# Nanobody variants against a bacterial 4Fe-4S ferredoxin-type protein

The target is a bacterial 4Fe-4S ferredoxin-type domain-containing protein.

Target sequence: MGKIKINKEKCKGCGLCVIYCPNKLVRISEELNKKGLYTVKFEDNGKKCTGCSMCALMCPDFAIEVYR

Starting nanobody, numbered sequentially along the chain: QVQLQESGGGLVQAGSSLRLACAATGSGFRFLRMGWYRQAPGKQRGMVAIIIEAGIPVYADSVKGRFTISRDNAKNTVYLQMNSLKPEDTATYYCHAIATYEDDPYYYLYNYWGQGTQVTVSS

Folding the sequences together gives this model.
């Protein structure tokens, strides 16, 4: 079982993690960070995250930590 | 132990080209992502280009069409071809790598930075 933690203040909402999550567990959120930028949200209601790290690898802003 | 060795920086005129290289060493490490970040005086360090093992690149909007990132997985070396250089590209360029140990059952991701190489573009 895996999960991720997203640092909303580092996130710029680029959407690469949304695109490259193989189980589609990340989406663009309506929530704004302190800089007024849209962020992303992890939603894993089915516990489908494998901890594969693709979201973290694609994040240019180092906003994602992966836990296995 | 991982080391990143950068080369290729310098002083050039606007419109010129430079090619940066960064060689990663570390027995038993797999370099999942390599790339370049840059920092100009008074600005925060920002992504220029990154490339994963599969060869999929990502570029900052400001360099699309002018810069090309590539990697040689056999040599663990990433290259940045910088064409049509502008004074706005002046910065310290830092190699960055995300690596894991090949046999690590937990697949921890380790971040490594180079020491930086200066690129100066005069008008």
């Amino acid at each position: 079982m895996g999960k991720i933690k997203i640092n909303k203040e580092k996130c710029k909402g680029c959407g690469l993690c949304v695109i490259y999550c193989p189980n589609k567990l990340v989406r663009i959120s309506e929530e704004l960070n302190k800089k007024g930028l849209y962020t992303v949200k992890f939603e894993d209601n089915g516990k489908k995250c494998t901890g594969c790290s693709m979201c973290a690898l694609m994040c240019p802003d180092f906003a994602i930590e992966v836990y296995r | 132990q991982v080391q990143l060795q950068e080369s290729g920086g310098g002083l050039v005129q606007a419109g010129s080209s430079l090619r940066l290289a960064c060689a990663a060493t570390g027995s038993g490490f797999r370099f999942l992502r390599m790339g370049w970040y840059r920092q100009a005086p008074g600005k925060q360090r920002g992504m220029v280009a990154i490339i994963i093992e599969a060869g999929i690149p990502v570029y900052a909007d400001s360099v699309k069409g002018r810069f090309t990132i590539s990697r040689d997985n056999a040599k663990n070396t990433v290259y940045l071809q910088m064409n049509s250089l502008k004074p706005e590209d002046t910065a310290t360029y830092y190699c960055h790598a995300i690596a894991t140990y090949e046999d690590d059952p937990y697949y921890y991701l380790y971040n490594y930075w180079g020491q930086g190489t200066q690129v100066t573009v005069s008008s």

Every structure and effect reported here is a computed prediction, not a measurement.

## 1. L32→W

Binder L32, in CDR1, lies against L57 on a target helix. With tryptophan here, the nanobody is expected to be a weaker binder, so the starting design remains the template for further mutation. The variant has no reliable pose, possibly because a rigid ring fits poorly beside L57.

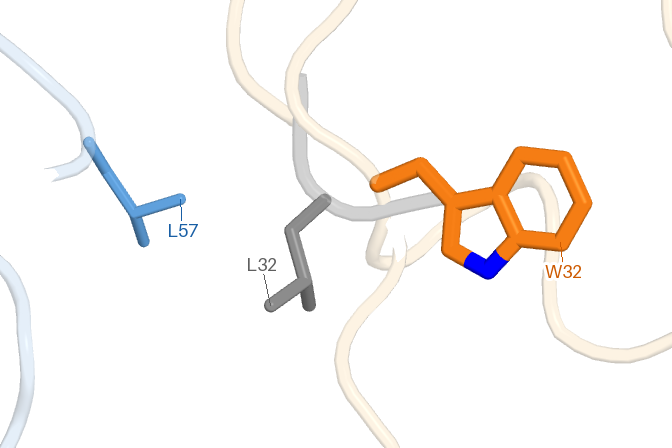
L32→W is overlaid on the template's pose near target L57, with the old side chain gray, the new one orange and target residues blue. Only one of the repeated predictions is pictured each time, with dashes for its possible hydrogen bonds; some don't hold up in repeat predictions, and the text doesn't count them.

## 2. P105→T and Y106→R

Both mutations fall in CDR3, where P105 and Y106 only graze target R68. The variant is expected to be a stronger binder and becomes the template. T105 makes no persistent target contact and R106 still only brushes R68, so the contacts do not explain the gain, and neither mutation can be credited alone.

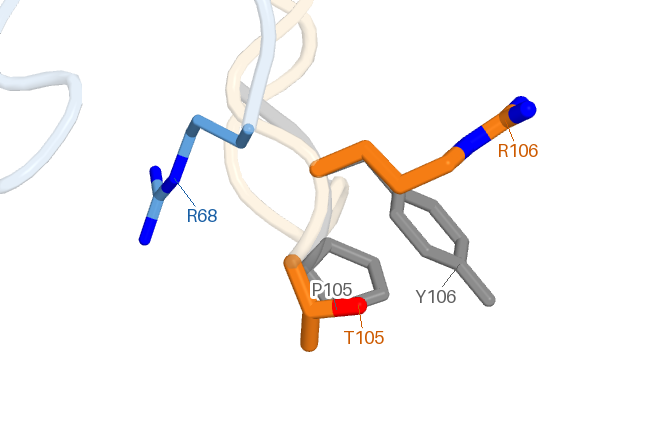
P105→T and Y106→R are shown with target R68.

## 3. L32→F

Phenylalanine replaces the CDR1 leucine that rests on target L57. A much weaker binder is expected, and the template is kept. The nanobody again cannot be placed reliably. Since the larger tryptophan costs less, ring shape may matter more than volume.

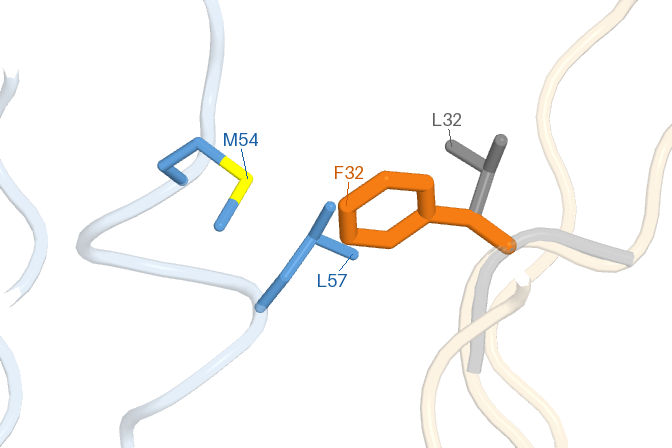
L32→F is overlaid on the template's pose near target M54 and L57.

## 4. Y107→Q

CDR3 residue Y107, which contacts target S53 and R68, becomes glutamine. The variant is expected to bind about as well as the template and is not adopted. Q107 makes only glancing contact with R68, suggesting that the tyrosine's packing adds little in this background.

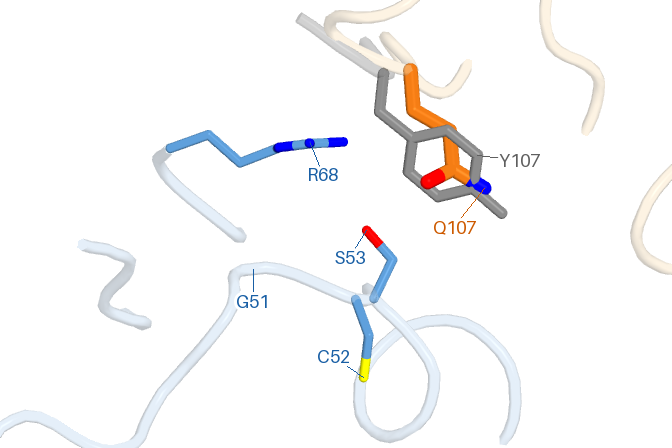
Y107→Q is shown with target G51, C52, S53 and R68.

## 5. L32→R

Arginine takes the place of binder L32, next to target L57. This variant is expected to be a much stronger binder and becomes the template. R32 keeps the L57 contact, while CDR3 residue L109 gains packing against target S53 and L57. Arginine's flexible aliphatic stem can plausibly cover a leucine while its charged tip stays solvated, and the closer seating of CDR3 may supply part of the gain.

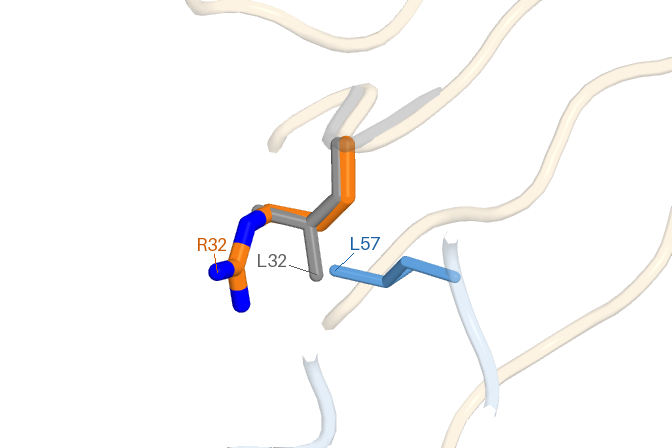
L32→R is shown with target L57.

## 6. R32→L and I56→F

Binder R32, on target L57, reverts to leucine, and CDR2 residue I56, on target Y20, becomes phenylalanine. The pair is expected to give a much weaker binder and is discarded. Both positions keep their partners and binder I52 picks up target M54, but binder L109 loses L57. Undoing the mutation from variant 5 could account for the drop, leaving the effect of F56 unresolved.

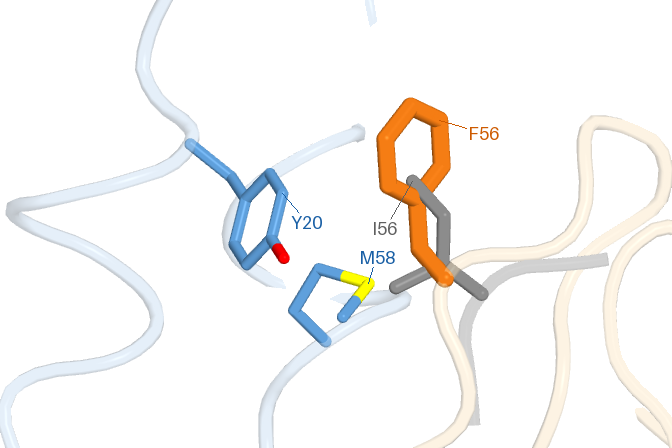
I56→F is shown with target Y20 and M58.

## 7. L109→H

In the template, CDR3 residue L109 spans target S53 and L57. Histidine here is expected to make a weaker binder, so leucine stays. H109 holds on to L57 but not S53. A flat, more polar ring probably fills this space less well than a branched aliphatic chain.

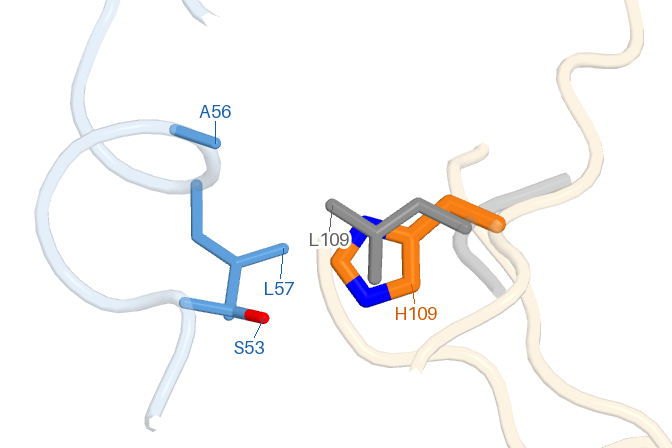
L109→H is shown with target S53, A56 and L57.

## 8. V58→F

CDR2 residue V58, which meets L16 on a target helix, is mutated to phenylalanine. The expected result is a much weaker binder, and valine is retained. F58 still touches L16, so no lost contact explains the decline. The ring may be too bulky for a space that suits valine.

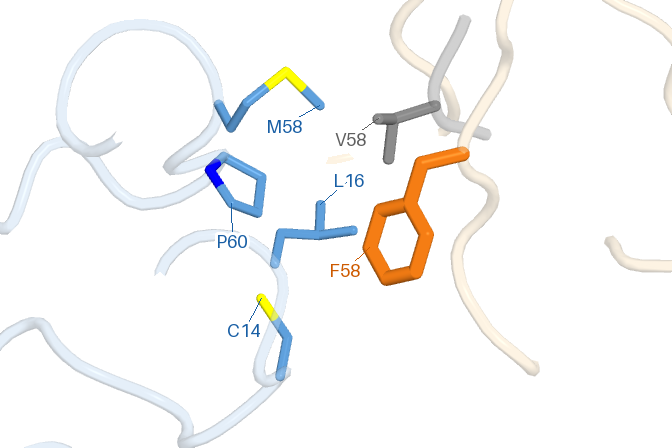
V58→F is shown with target C14, L16, M58 and P60.

## 9. R33→Y

CDR1 residue R33 hydrogen-bonds to the backbone of target L57 and C59 and also leans on L57. With tyrosine in its place, the variant is expected to be a much weaker binder and is set aside. No dependable pose emerges. Arginine can donate hydrogen bonds to several backbone carbonyls at once, an arrangement that a single hydroxyl is unlikely to reproduce.

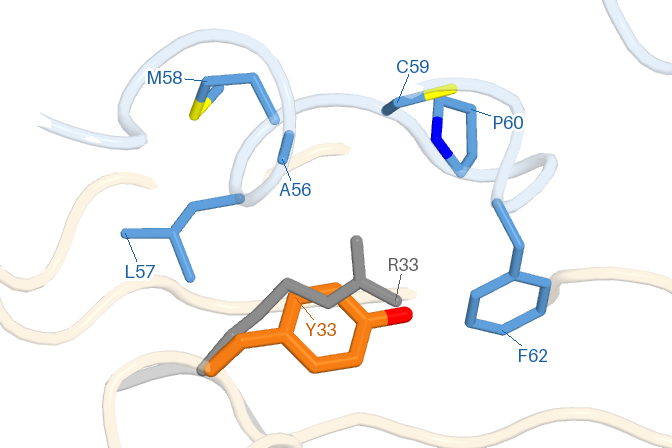
R33→Y is overlaid on the template's pose near target A56 through P60 and F62.

## 10. I52→P and Y107→S

Proline replaces CDR2 residue I52, which sits against target M58, and serine replaces binder Y107, which contacts target R68. The variant is expected to be a much weaker binder, and neither mutation is kept. Its position on the target is uncertain. Proline could distort CDR2 and serine may be too short to reach R68, but their effects cannot be separated.

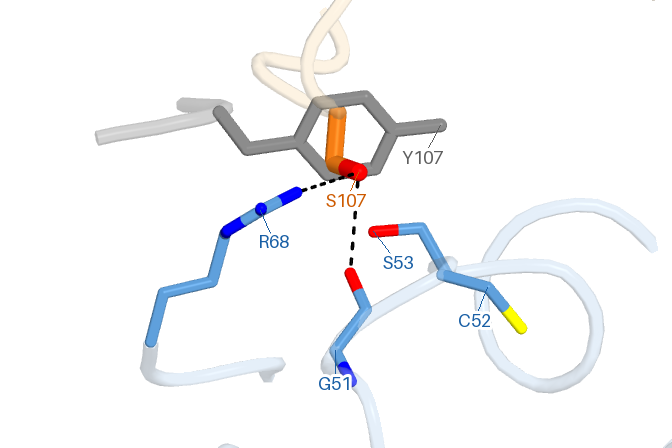
Y107→S is shown with target G51, C52, S53 and R68.

## 11. R33→I

Binder R33, the hydrogen-bond partner of the target backbone at L57 and C59, becomes isoleucine. A much weaker binder is expected, leaving the template unchanged. The prediction does not settle on a pose. Isoleucine's side chain cannot donate hydrogen bonds, which suggests that hydrophobic packing alone is insufficient here.

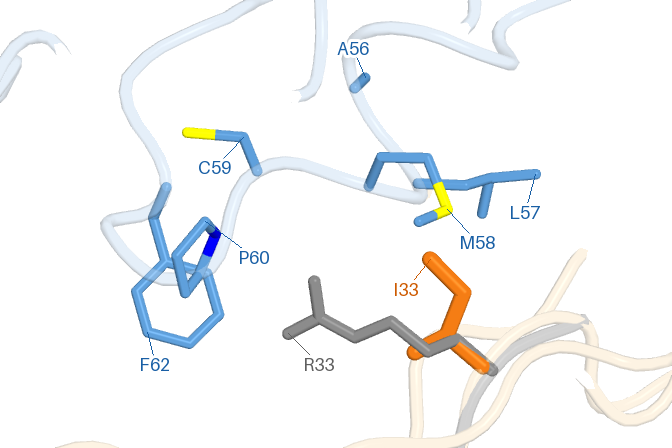
R33→I is overlaid on the template's pose near target A56 through P60 and F62.

## 12. I56→Y

Tyrosine is substituted for CDR2 residue I56, which lies against Y20 on a target helix. The variant is expected to be a weaker binder, so isoleucine remains. Y56 still contacts Y20, and the contacts offer no clear cause. A compact aliphatic group may simply fit against the target's ring better than a second ring does.

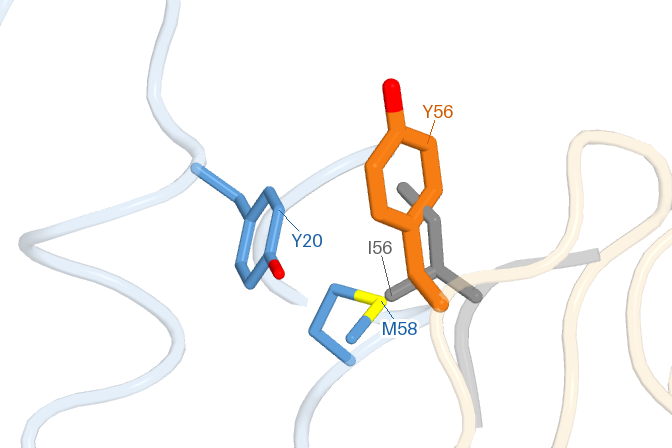
I56→Y is shown with target Y20 and M58.

## 13. Y107→Q

This mutation recurs in a template that now carries R32, and in which Y107 contacts target R68 but no longer S53. Here it is expected to yield a stronger binder, and the variant becomes the template. Q107 packs against R68, which it only skims in variant 4. A flexible, neutral amide may suit this charged neighbor once R32 is present and CDR3 sits differently.

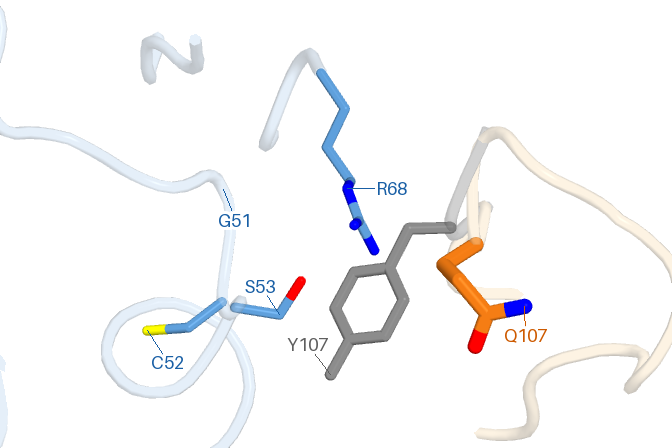
Y107→Q is shown beside target G51, C52, S53 and R68.

## 14. H96→W

H96, at the base of CDR3, contacts F62 in a target loop and is changed to tryptophan. The nanobody is expected to be a much weaker binder, and histidine is kept. No trustworthy pose is found. Framework residues Y37 and W113 also meet target F62, so a larger ring may overcrowd this aromatic cluster.

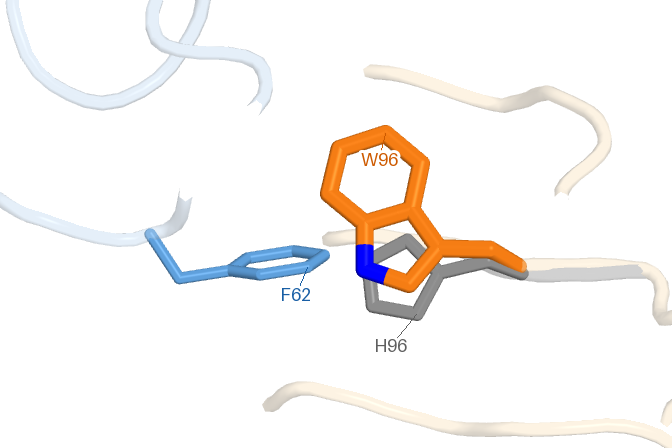
H96→W is overlaid on the template's pose near target F62.

## 15. R32→L and R33→L

Leucines replace both CDR1 arginines, which contact target L57, with R33 also bonding to the backbone of L57 and C59. The double mutant is expected to be a much weaker binder and is dropped. It cannot be positioned with confidence. Variants 5, 9 and 11 suggest that both losses contribute, although their shares are unknown.

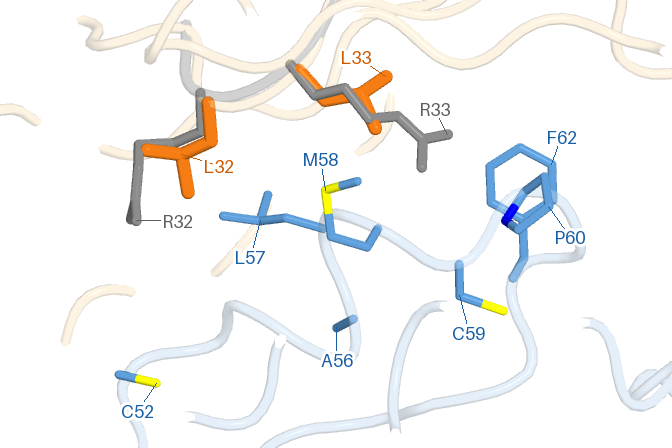
R32→L and R33→L are overlaid on the template's pose near target C52, A56 through P60 and F62.

## 16. R32→Y

Binder R32, lying along target L57, is mutated to tyrosine. The expectation is a much weaker binder, and arginine stays. As with tryptophan and phenylalanine, no reliable pose results, consistent with a position that accepts aliphatic chains but accommodates rings poorly, even one with a polar tip.

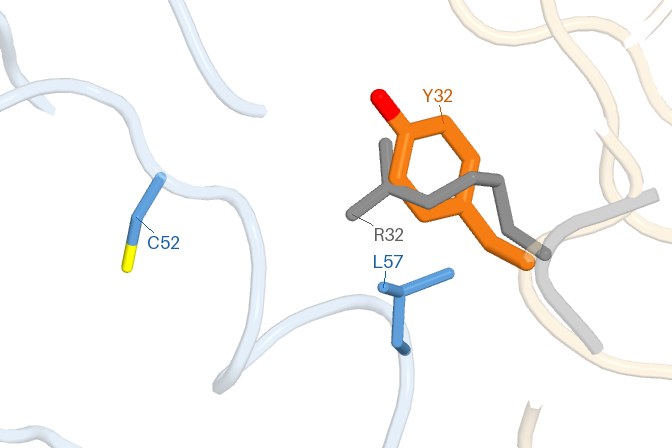
R32→Y is overlaid on the template's pose near target C52 and L57.

## Final design

The best design is variant 13, which carries L32→R, P105→T, Y106→R and Y107→Q. It is expected to be a much stronger binder than the starting nanobody, and its interface is predicted with moderate confidence.

Final sequence: QVQLQESGGGLVQAGSSLRLACAATGSGFRFRRMGWYRQAPGKQRGMVAIIIEAGIPVYADSVKGRFTISRDNAKNTVYLQMNSLKPEDTATYYCHAIATYEDDTRQYLYNYWGQGTQVTVSS

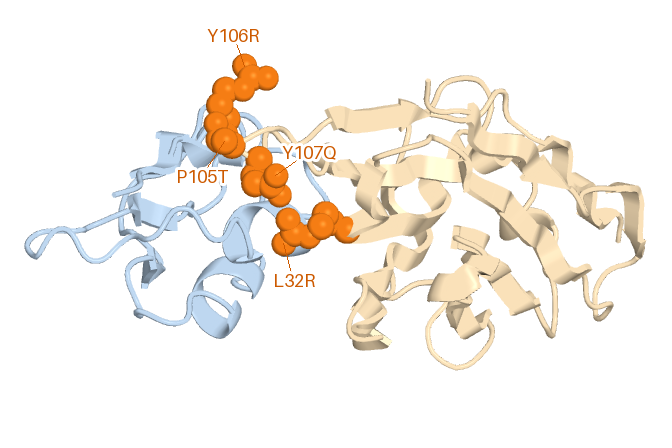
The final complex is shown with the target pale blue, the binder pale orange and the side chains that differ from the start as orange spheres.

## What the target wants from a binder

The predictions favor a binder built around target L57, with arginine at both CDR1 positions 32 and 33. R33 supplies hydrogen bonds to the backbone of target L57 and C59, and neither aromatic nor aliphatic replacements substitute for it. At position 32, the long, flexible arginine is preferred to leucine, and every ring tested is disfavored. Binder I98 and L109 complete the packing around L57, with leucine preferred to histidine at 109.

In CDR2, the predictions favor compact, branched side chains: I56 on target Y20 and V58 on target L16. Aromatic replacements keep these contacts yet weaken predicted binding. Binder I52 covers target M58, though its role is not tested in isolation.

Target F62 is met by binder H96, Y37 and W113, and enlarging H96 to tryptophan is strongly disfavored. Y37 also hydrogen-bonds to the backbone of target P60, against which binder M47 rests. These framework residues and I98 are never varied, so their preferences remain unknown.

Near target R68, the predictions favor T105 and R106 as a pair, and glutamine at 107 once R32 is present. Overall, they favor keeping both CDR1 arginines and avoiding new aromatic bulk at the positions tested.